# A nanobody against a Mucilaginibacter lipocalin family protein

The nanobody covered a surface of strands and adjoining loops on a lipocalin family protein from Mucilaginibacter, where hydrophobic side chains lay among small polar ones. All structures and binding outcomes here came from computation, not experiment.

Target sequence: MKYLIFTLLTAMIIEVSACKKNNHEVIANTTLTGKWKLARNKISSGGPMYWVKAANTTNVLFNNDSTLGGTTFPDFKQYTIKDSVTLTLTDDDKTQYQNYRYEIKGDSLNMSLSGPIICIEGCIMQFIKD

Starting nanobody: QVQLQESGGGLVQPGGSLRLSCAASGSGSKILSMGWYRQAPGKQREQVATIYNRDYTAYADSVKGRFTISRDNAKNTVYLQMNSLKPEDTAVYYCNALYLDKNRAFGSSWGQGTQVTVSS

Predicted structure:
Amino acid sequence: MKYLIFTLLTAMIIEVSACKKNNHEVIANTTLTGKWKLARNKISSGGPMYWVKAANTTNVLFNNDSTLGGTTFPDFKQYTIKDSVTLTLTDDDKTQYQNYRYEIKGDSLNMSLSGPIICIEGCIMQFIKD
Amino acid sequence: QVQLQESGGGLVQPGGSLRLSCAASGSGSKILSMGWYRQAPGKQREQVATIYNRDYTAYADSVKGRFTISRDNAKNTVYLQMNSLKPEDTAVYYCNALYLDKNRAFGSSWGQGTQVTVSS
Repeated sequence: MKYLIFTLLTAMIIEVSACKKNNHEVIANTTLTGKWKLARNKISSGGPMYWVKAANTTNVLFNNDSTLGGTTFPDFKQYTIKDSVTLTLTDDDKTQYQNYRYEIKGDSLNMSLSGPIICIEGCIMQFIKD
Repeated sequence: QVQLQESGGGLVQPGGSLRLSCAASGSGSKILSMGWYRQAPGKQREQVATIYNRDYTAYADSVKGRFTISRDNAKNTVYLQMNSLKPEDTAVYYCNALYLDKNRAFGSSWGQGTQVTVSS
């Protein structure tokens, strides 16, 4: 069920990126692909949201073949651009997934949890292109 | 890294009650929410209940009014009180914690799961 829904949504969303089955979600978005270093996280401790600087060793790699590398998402090995604002990360056998809303502005990438796990106060990761 | 230890599952008759517990441990991490998910055979894992900062809660529609999530901050433990249990509540229940690790971005941890079986 999860993979069927994911596959259908991916196919619908990736009409701009994939016109074939090899597979699938070949992403022609050169601004996302490559290596990003996590700079800071926006969080709340029960009051106003604020930025917390990340350690300088945390990163993510979005490969051209839709594989995911780096240290930020150790449970996930693949990504799909679901639409212009949503990434879906999946594990090796696609039994677990997490959506992230994403936005790229220049060399900055923001990502925030958008289901099934959500955060209702902040939880924004900001990466800088490496 | 957050580690989670679940307990409290078991076999119960329809209409009965169970209380699940999930204790979180780990250093260098700030827990942002904790919650319960469940997975029945052949089905996808679904949210059951989540508790956030300031004790905001969210529940799946199928459990509202029957299940209550609560937290003991001194013990870093969340509880799921499950009342009026039905056969369709039968599943493995997993605890999840969403956290910020100072060396990583937002991460989540899952417990090993605890079986809840509701049958007559």

Numbering is sequential along each chain, not an antibody scheme. All replacements were made in the binder, on the best design so far, called the template.

## 1. Positions 52, 56 and 106

With isoleucine in place of Tyr52, leucine in place of Tyr56 and asparagine in place of Phe106, the design was predicted to associate far less readily than the template. Both CDR2 tyrosines had rested on target Ile120, while Phe106 in CDR3 had covered target Asn41, Ile43, Cys123, Ile124 and Met125. No reliable pose emerged, perhaps because two hydrophobic patches were disturbed together.

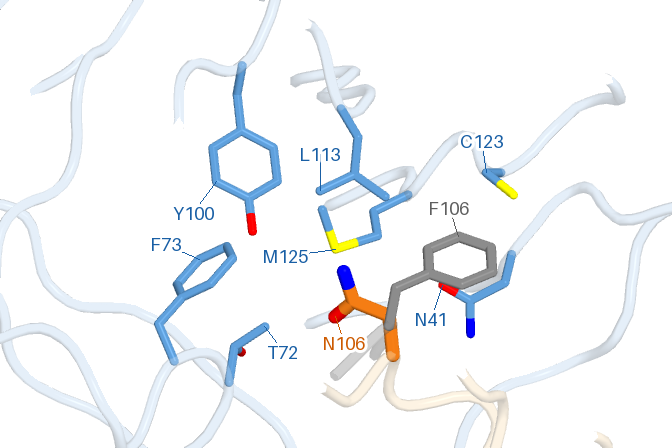
Asparagine (orange) in place of Phe106 (gray), overlaid on the template's pose, with target residues including Asn41, Cys123 and Met125 in blue. These views use one predicted model apiece and draw its polar contacts as dashes; the description keeps to bonds found in a majority of the models.

## 2. Positions 102 and 108

Leucine in place of Lys102 and asparagine in place of Ser108 compromised predicted affinity. In CDR3, Asn108 packed against target Ile117, which serine had only grazed, and the Leu102 backbone and Asn103 gained hydrogen bonds to target Asn56. Losses elsewhere may have outweighed these gains: binder Lys30 released target Ser45, and binder Leu100 left target Asn41.

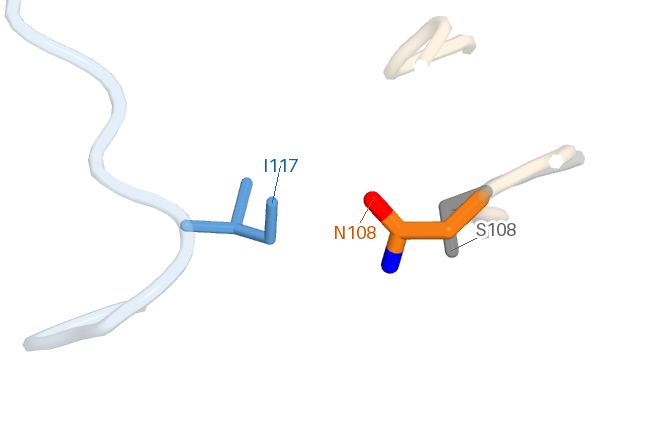
Asparagine in place of Ser108, beside target Ile117.

## 3. Positions 52 and 105

With glutamate in place of Tyr52 and phenylalanine in place of Ala105, predicted affinity stayed about the same. Glu52 hydrogen-bonded to the backbone of target Ile120 and Glu121, and Phe105 settled against target Thr58. Repulsion between the two glutamates may have offset the gains. The template was kept.

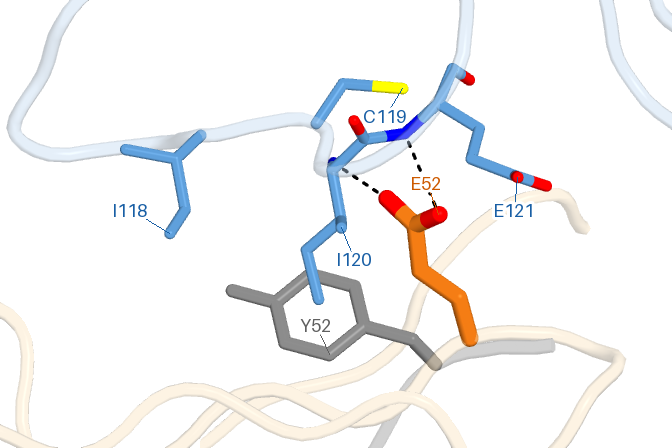
Glutamate in place of Tyr52, with target Ile118 through Glu121.

## 4. Positions 52, 106 and 108

A design with isoleucine in place of Tyr52, lysine in place of Phe106 and proline in place of Ser108 was expected to associate far less readily. It could not be placed reliably. Lysine would bring charge to the hydrophobic patch around target Met125, and proline could distort CDR3, but neither was tested alone.

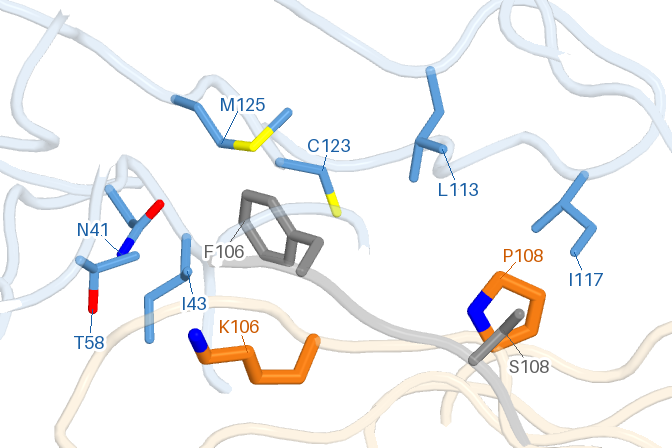
Lysine in place of Phe106 and proline in place of Ser108, overlaid on the template's pose, with target Ile43, Ile117 and Met125.

## 5. Positions 96 and 108

Tryptophan in place of both Asn96 and Ser108 weakened modelled affinity. Trp96 kept the contact with target Ile117, and Trp108 reached target Tyr100, Leu113 and Ile117, well beyond serine's light touch. The contacts did not explain the decline.

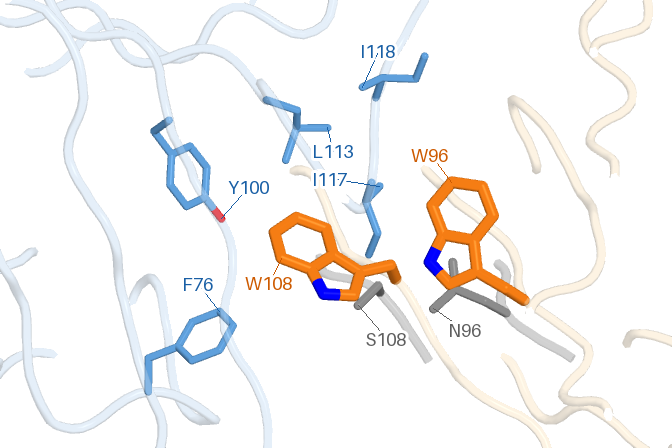
Tryptophans in place of Asn96 and Ser108, with target Tyr100, Leu113 and Ile117.

## 6. Positions 32 and 98

With phenylalanine in place of both Leu32 and Leu98, predicted affinity was essentially unchanged. Phe32 in CDR1 met target Ile43, and both rings reached target Cys123. However, binder Lys30 and Asn53 lost their hydrogen bonds, suggesting a trade of polar contacts for packing. Neither replacement was retained.

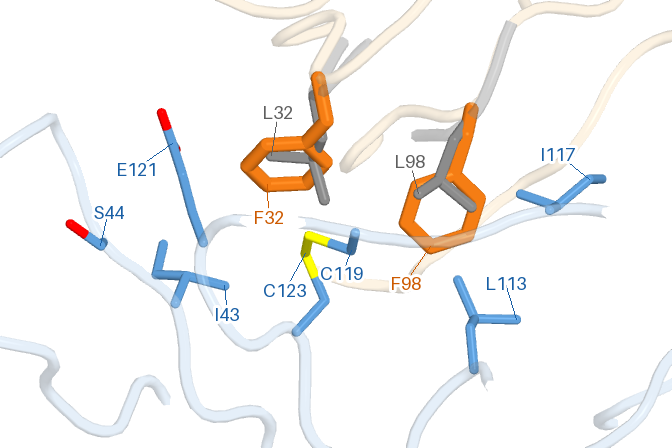
Phenylalanines in place of Leu32 and Leu98, with target Ile43, Leu113 and Cys123.

## 7. Positions 103 and 106

With glutamate in place of Asn103 and glycine in place of Phe106, the design was predicted to associate far less readily. Its pose was uncertain. Asn103 had only brushed target Ala55 and Thr58, so the likelier cause was removing the side chain that covered target Cys123 and Met125.

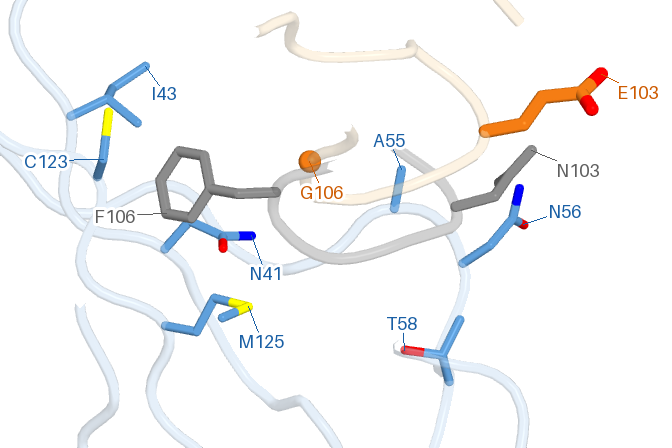
Glycine in place of Phe106 and glutamate in place of Asn103, with target Ala55, Cys123 and Met125.

## 8. Positions 53 and 104

Lysine in place of Asn53 and glutamine in place of Arg104 left computed affinity about level. Lys53 gave up a hydrogen bond to the target Ser44 backbone, while Gln104 found target Val52, which arginine had not contacted. The effects may have cancelled, and the template stood.

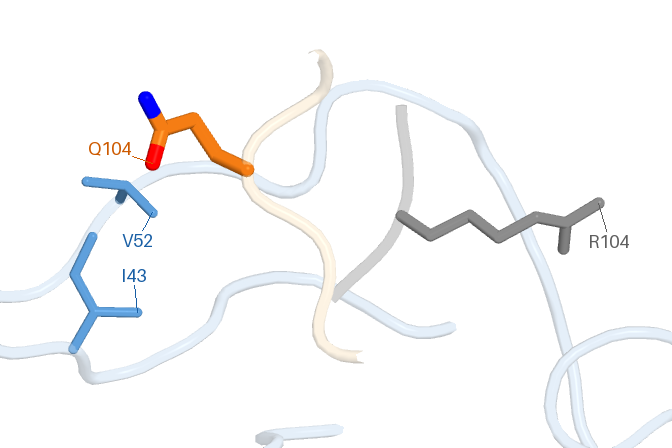
Glutamine in place of Arg104, with the template overlaid on the new pose, near target Ile43 and Val52.

## 9. Positions 98 and 104

With isoleucine in place of Leu98 and threonine in place of Arg104, predicted affinity fell sharply. Leu98 had lain against target Leu113, Ile117 and Cys119, whereas Arg104 had made little contact. Both new side chains branch next to the backbone and might have reshaped CDR3, but there was no dependable pose to check.

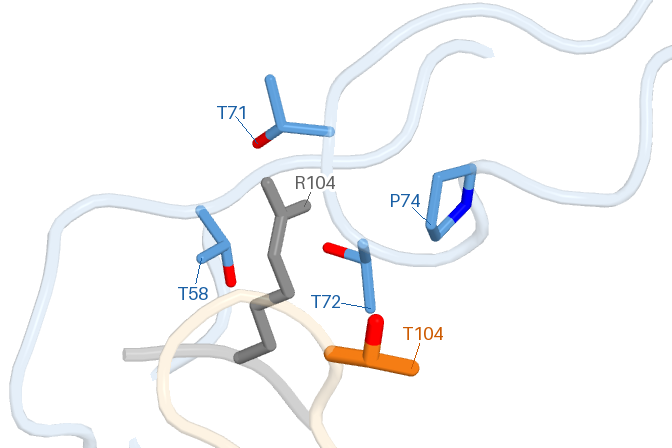
Threonine in place of Arg104, with target Thr58, Thr71, Thr72 and Pro74.

## 10. Positions 104 and 106

With asparagine in place of Arg104 and leucine in place of Phe106, the design was predicted to associate more readily and became the template. Asn104 rested on target Val52, hydrogen-bonded to the target Lys53 backbone and used its own backbone to bond with target Asn41. Leu106 covered less than the ring had, but kept target Met125. The short amide plausibly anchored the loop, although the replacements were not tested separately.

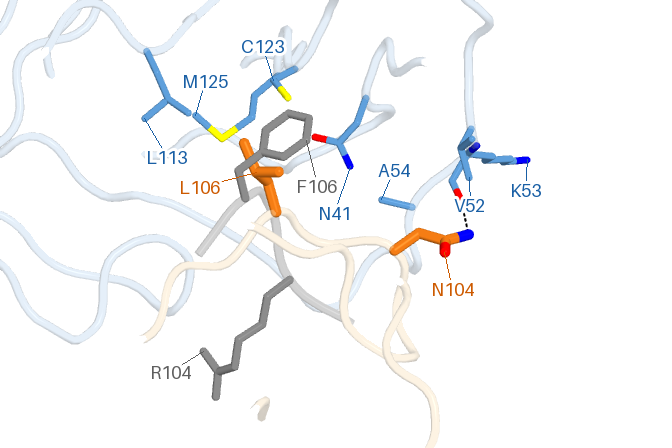
Asparagine in place of Arg104 and leucine in place of Phe106, with target Asn41, Val52, Lys53 and Met125.

## 11. Positions 103 and 107

Aspartate in place of Asn103 and arginine in place of Gly107 boosted predicted affinity, and both were carried forward. Asp103 preserved the packing and backbone pairing with target Ala55. Where glycine had made no lasting contact, Arg107 hydrogen-bonded to the backbone of target Thr71 and Thr72. A long hydrogen-bond donor suits exposed loop carbonyls, which may explain part of the pair's gain.

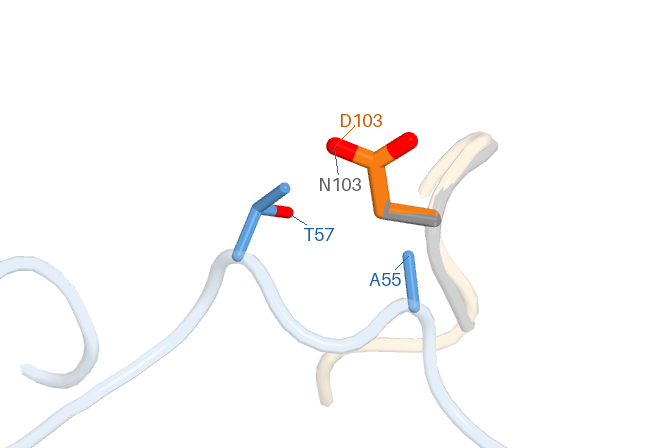
Aspartate in place of Asn103, with target Ala55 and Thr57.

## 12. Positions 53, 98 and 100

With aspartate in place of Asn53, phenylalanine in place of Leu98 and tyrosine in place of Leu100, predicted affinity dropped steeply. No trustworthy pose remained. Asn53 had engaged target Ser44 and Ser45, and Leu100 had lain on target Asn41 and Ile43. Phe98 had been tolerated in design 6, so the other replacements, or crowding between two new rings, seemed likelier causes.

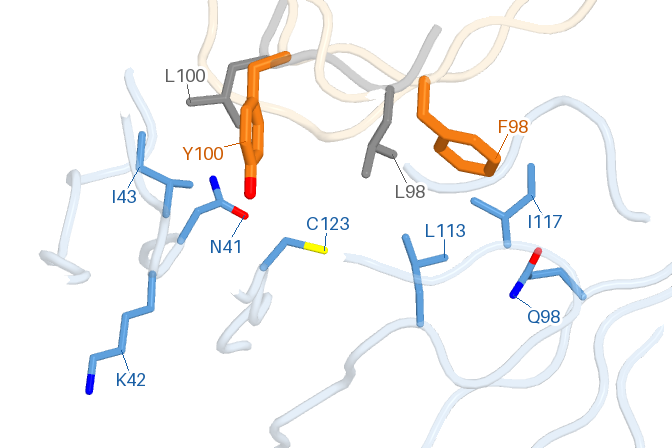
Phenylalanine in place of Leu98 and tyrosine in place of Leu100, with target Asn41, Ile43 and Leu113.

## 13. Positions 30, 103 and 104

A design with serine in place of Lys30, asparagine in place of Asp103 and arginine in place of Asn104 was expected to associate far less readily. Ser30 lost lysine's reach to target Ile43, Ser45 and Tyr50. Asn103 still held target Ala55, but Arg104 lacked the bond to the target Lys53 backbone. Either loss could have mattered.

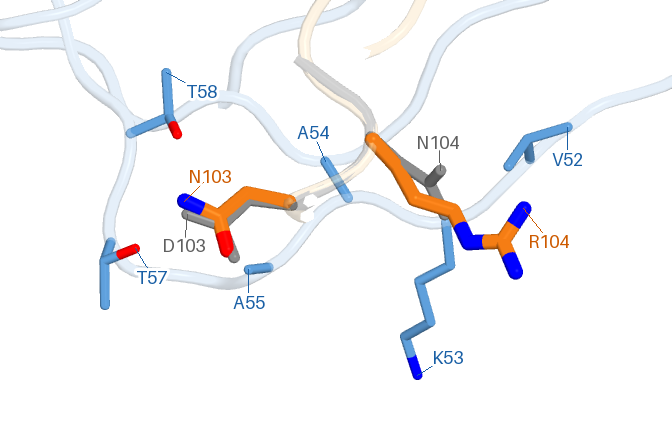
Arginine in place of Asn104 and asparagine in place of Asp103, with target Val52 through Ala55.

## 14. Positions 53, 56 and 104

Glutamine in place of Asn53, asparagine in place of Tyr56 and glutamate in place of Asn104 severely compromised modelled affinity. Glu104, whose carboxylate cannot donate a hydrogen bond, lost the link to the target Lys53 backbone. Gln53 bonded to target Ser45 instead of Ser44, and binder Asn56 met target Gly46. Binder Lys30 and Arg54 also lost bonds to that loop, so the cause remained ambiguous.

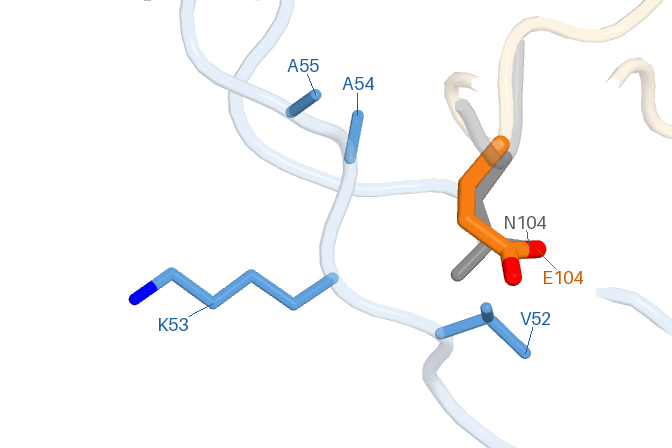
Glutamate in place of Asn104, with target Val52 through Ala55.

## 15. Positions 53 and 106

With tryptophan in place of Asn53 and glutamine in place of Leu106, predicted affinity held roughly steady. Trp53 exchanged a hydrogen bond for packing across target Ser44 to Gly46, Ile120 and Glu121. Gln106 stayed on target Cys123 and Met125 and bonded to target Asn41 and the Cys123 backbone, perhaps compensating for its polarity. The template did not change.

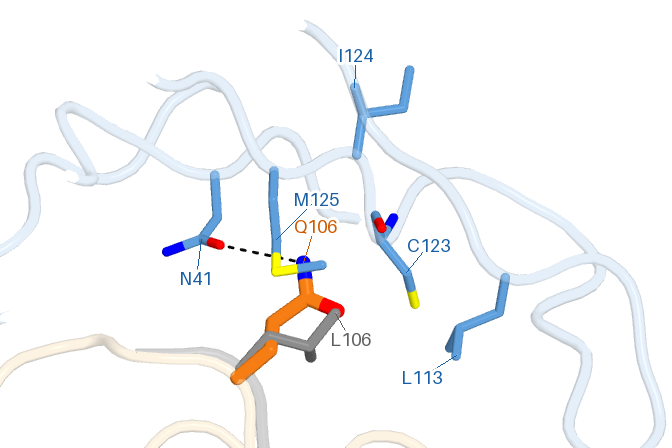
Glutamine in place of Leu106, with target Asn41, Cys123 and Met125.

## 16. Positions 33, 52 and 102

With leucine in place of Ser33, asparagine in place of Tyr52 and proline in place of Lys102, the design was predicted to associate more readily, and all three were kept. Leu33 in CDR1 added a hydrophobic contact with target Ile120. Asn52 also touched Ile120, though it lost tyrosine's contacts with target Ile118 and Cys119. Pro102 made no lasting contact but may have stiffened CDR3. The individual contributions were unresolved.

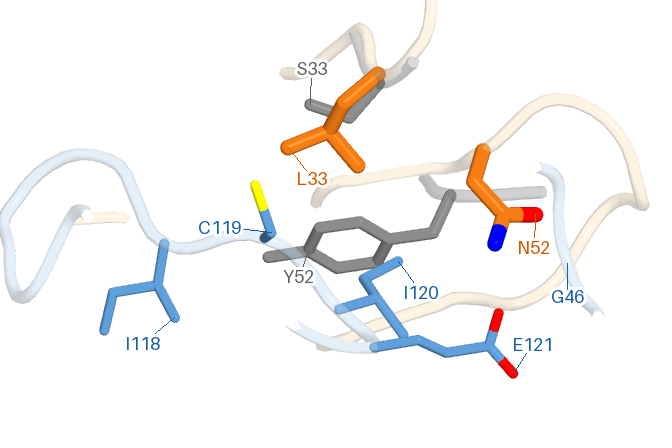
Asparagine in place of Tyr52 and leucine in place of Ser33, with target Gly46 and Ile118 through Glu121.

## What the predictions favored

Design 16 was the best overall, with a confidently modelled interface and far better predicted binding than the start. It carried Leu33, Asn52, Pro102, Asp103, Asn104, Leu106 and Arg107.

Final nanobody: QVQLQESGGGLVQPGGSLRLSCAASGSGSKILLMGWYRQAPGKQREQVATINNRDYTAYADSVKGRFTISRDNAKNTVYLQMNSLKPEDTAVYYCNALYLDPDNALRSSWGQGTQVTVSS

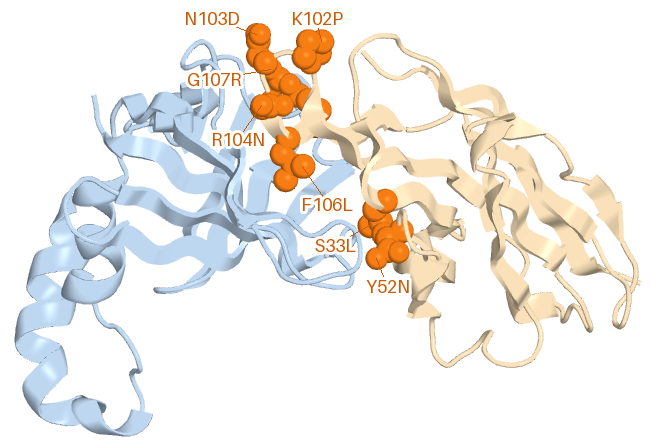
The final complex, with the target pale blue, the binder pale orange and side chains that differ from the start as orange spheres.

The predictions favored hydrophobic cover for the target's nonpolar side chains. Binder Leu33, Tyr56 and Ala58 joined Asn52 around target Ile120, framework Tyr37 and Trp110 met target Ile117, and binder Leu32 and Leu98 covered target Ile43 and Leu113, respectively. Binder position 106 suited an uncharged side chain able to reach target Met125: phenylalanine, leucine or glutamine.

They also favored hydrogen bonds from CDR3 to the target backbone, through main-chain pairing at position 103, a short amide at 104 and a long donor at 107. In CDR1, the long side chain of Lys30 reached target Tyr50.

Because replacements always came in groups, the cautions are inferences. The predictions argued against glycine, asparagine or lysine at binder position 106, exchanging Asn104 for a charged residue, shortening Lys30, and placing rings at both 98 and 100. Bulk for its own sake was not favored either: tryptophans at 96 and 108 added contact while lowering predicted affinity.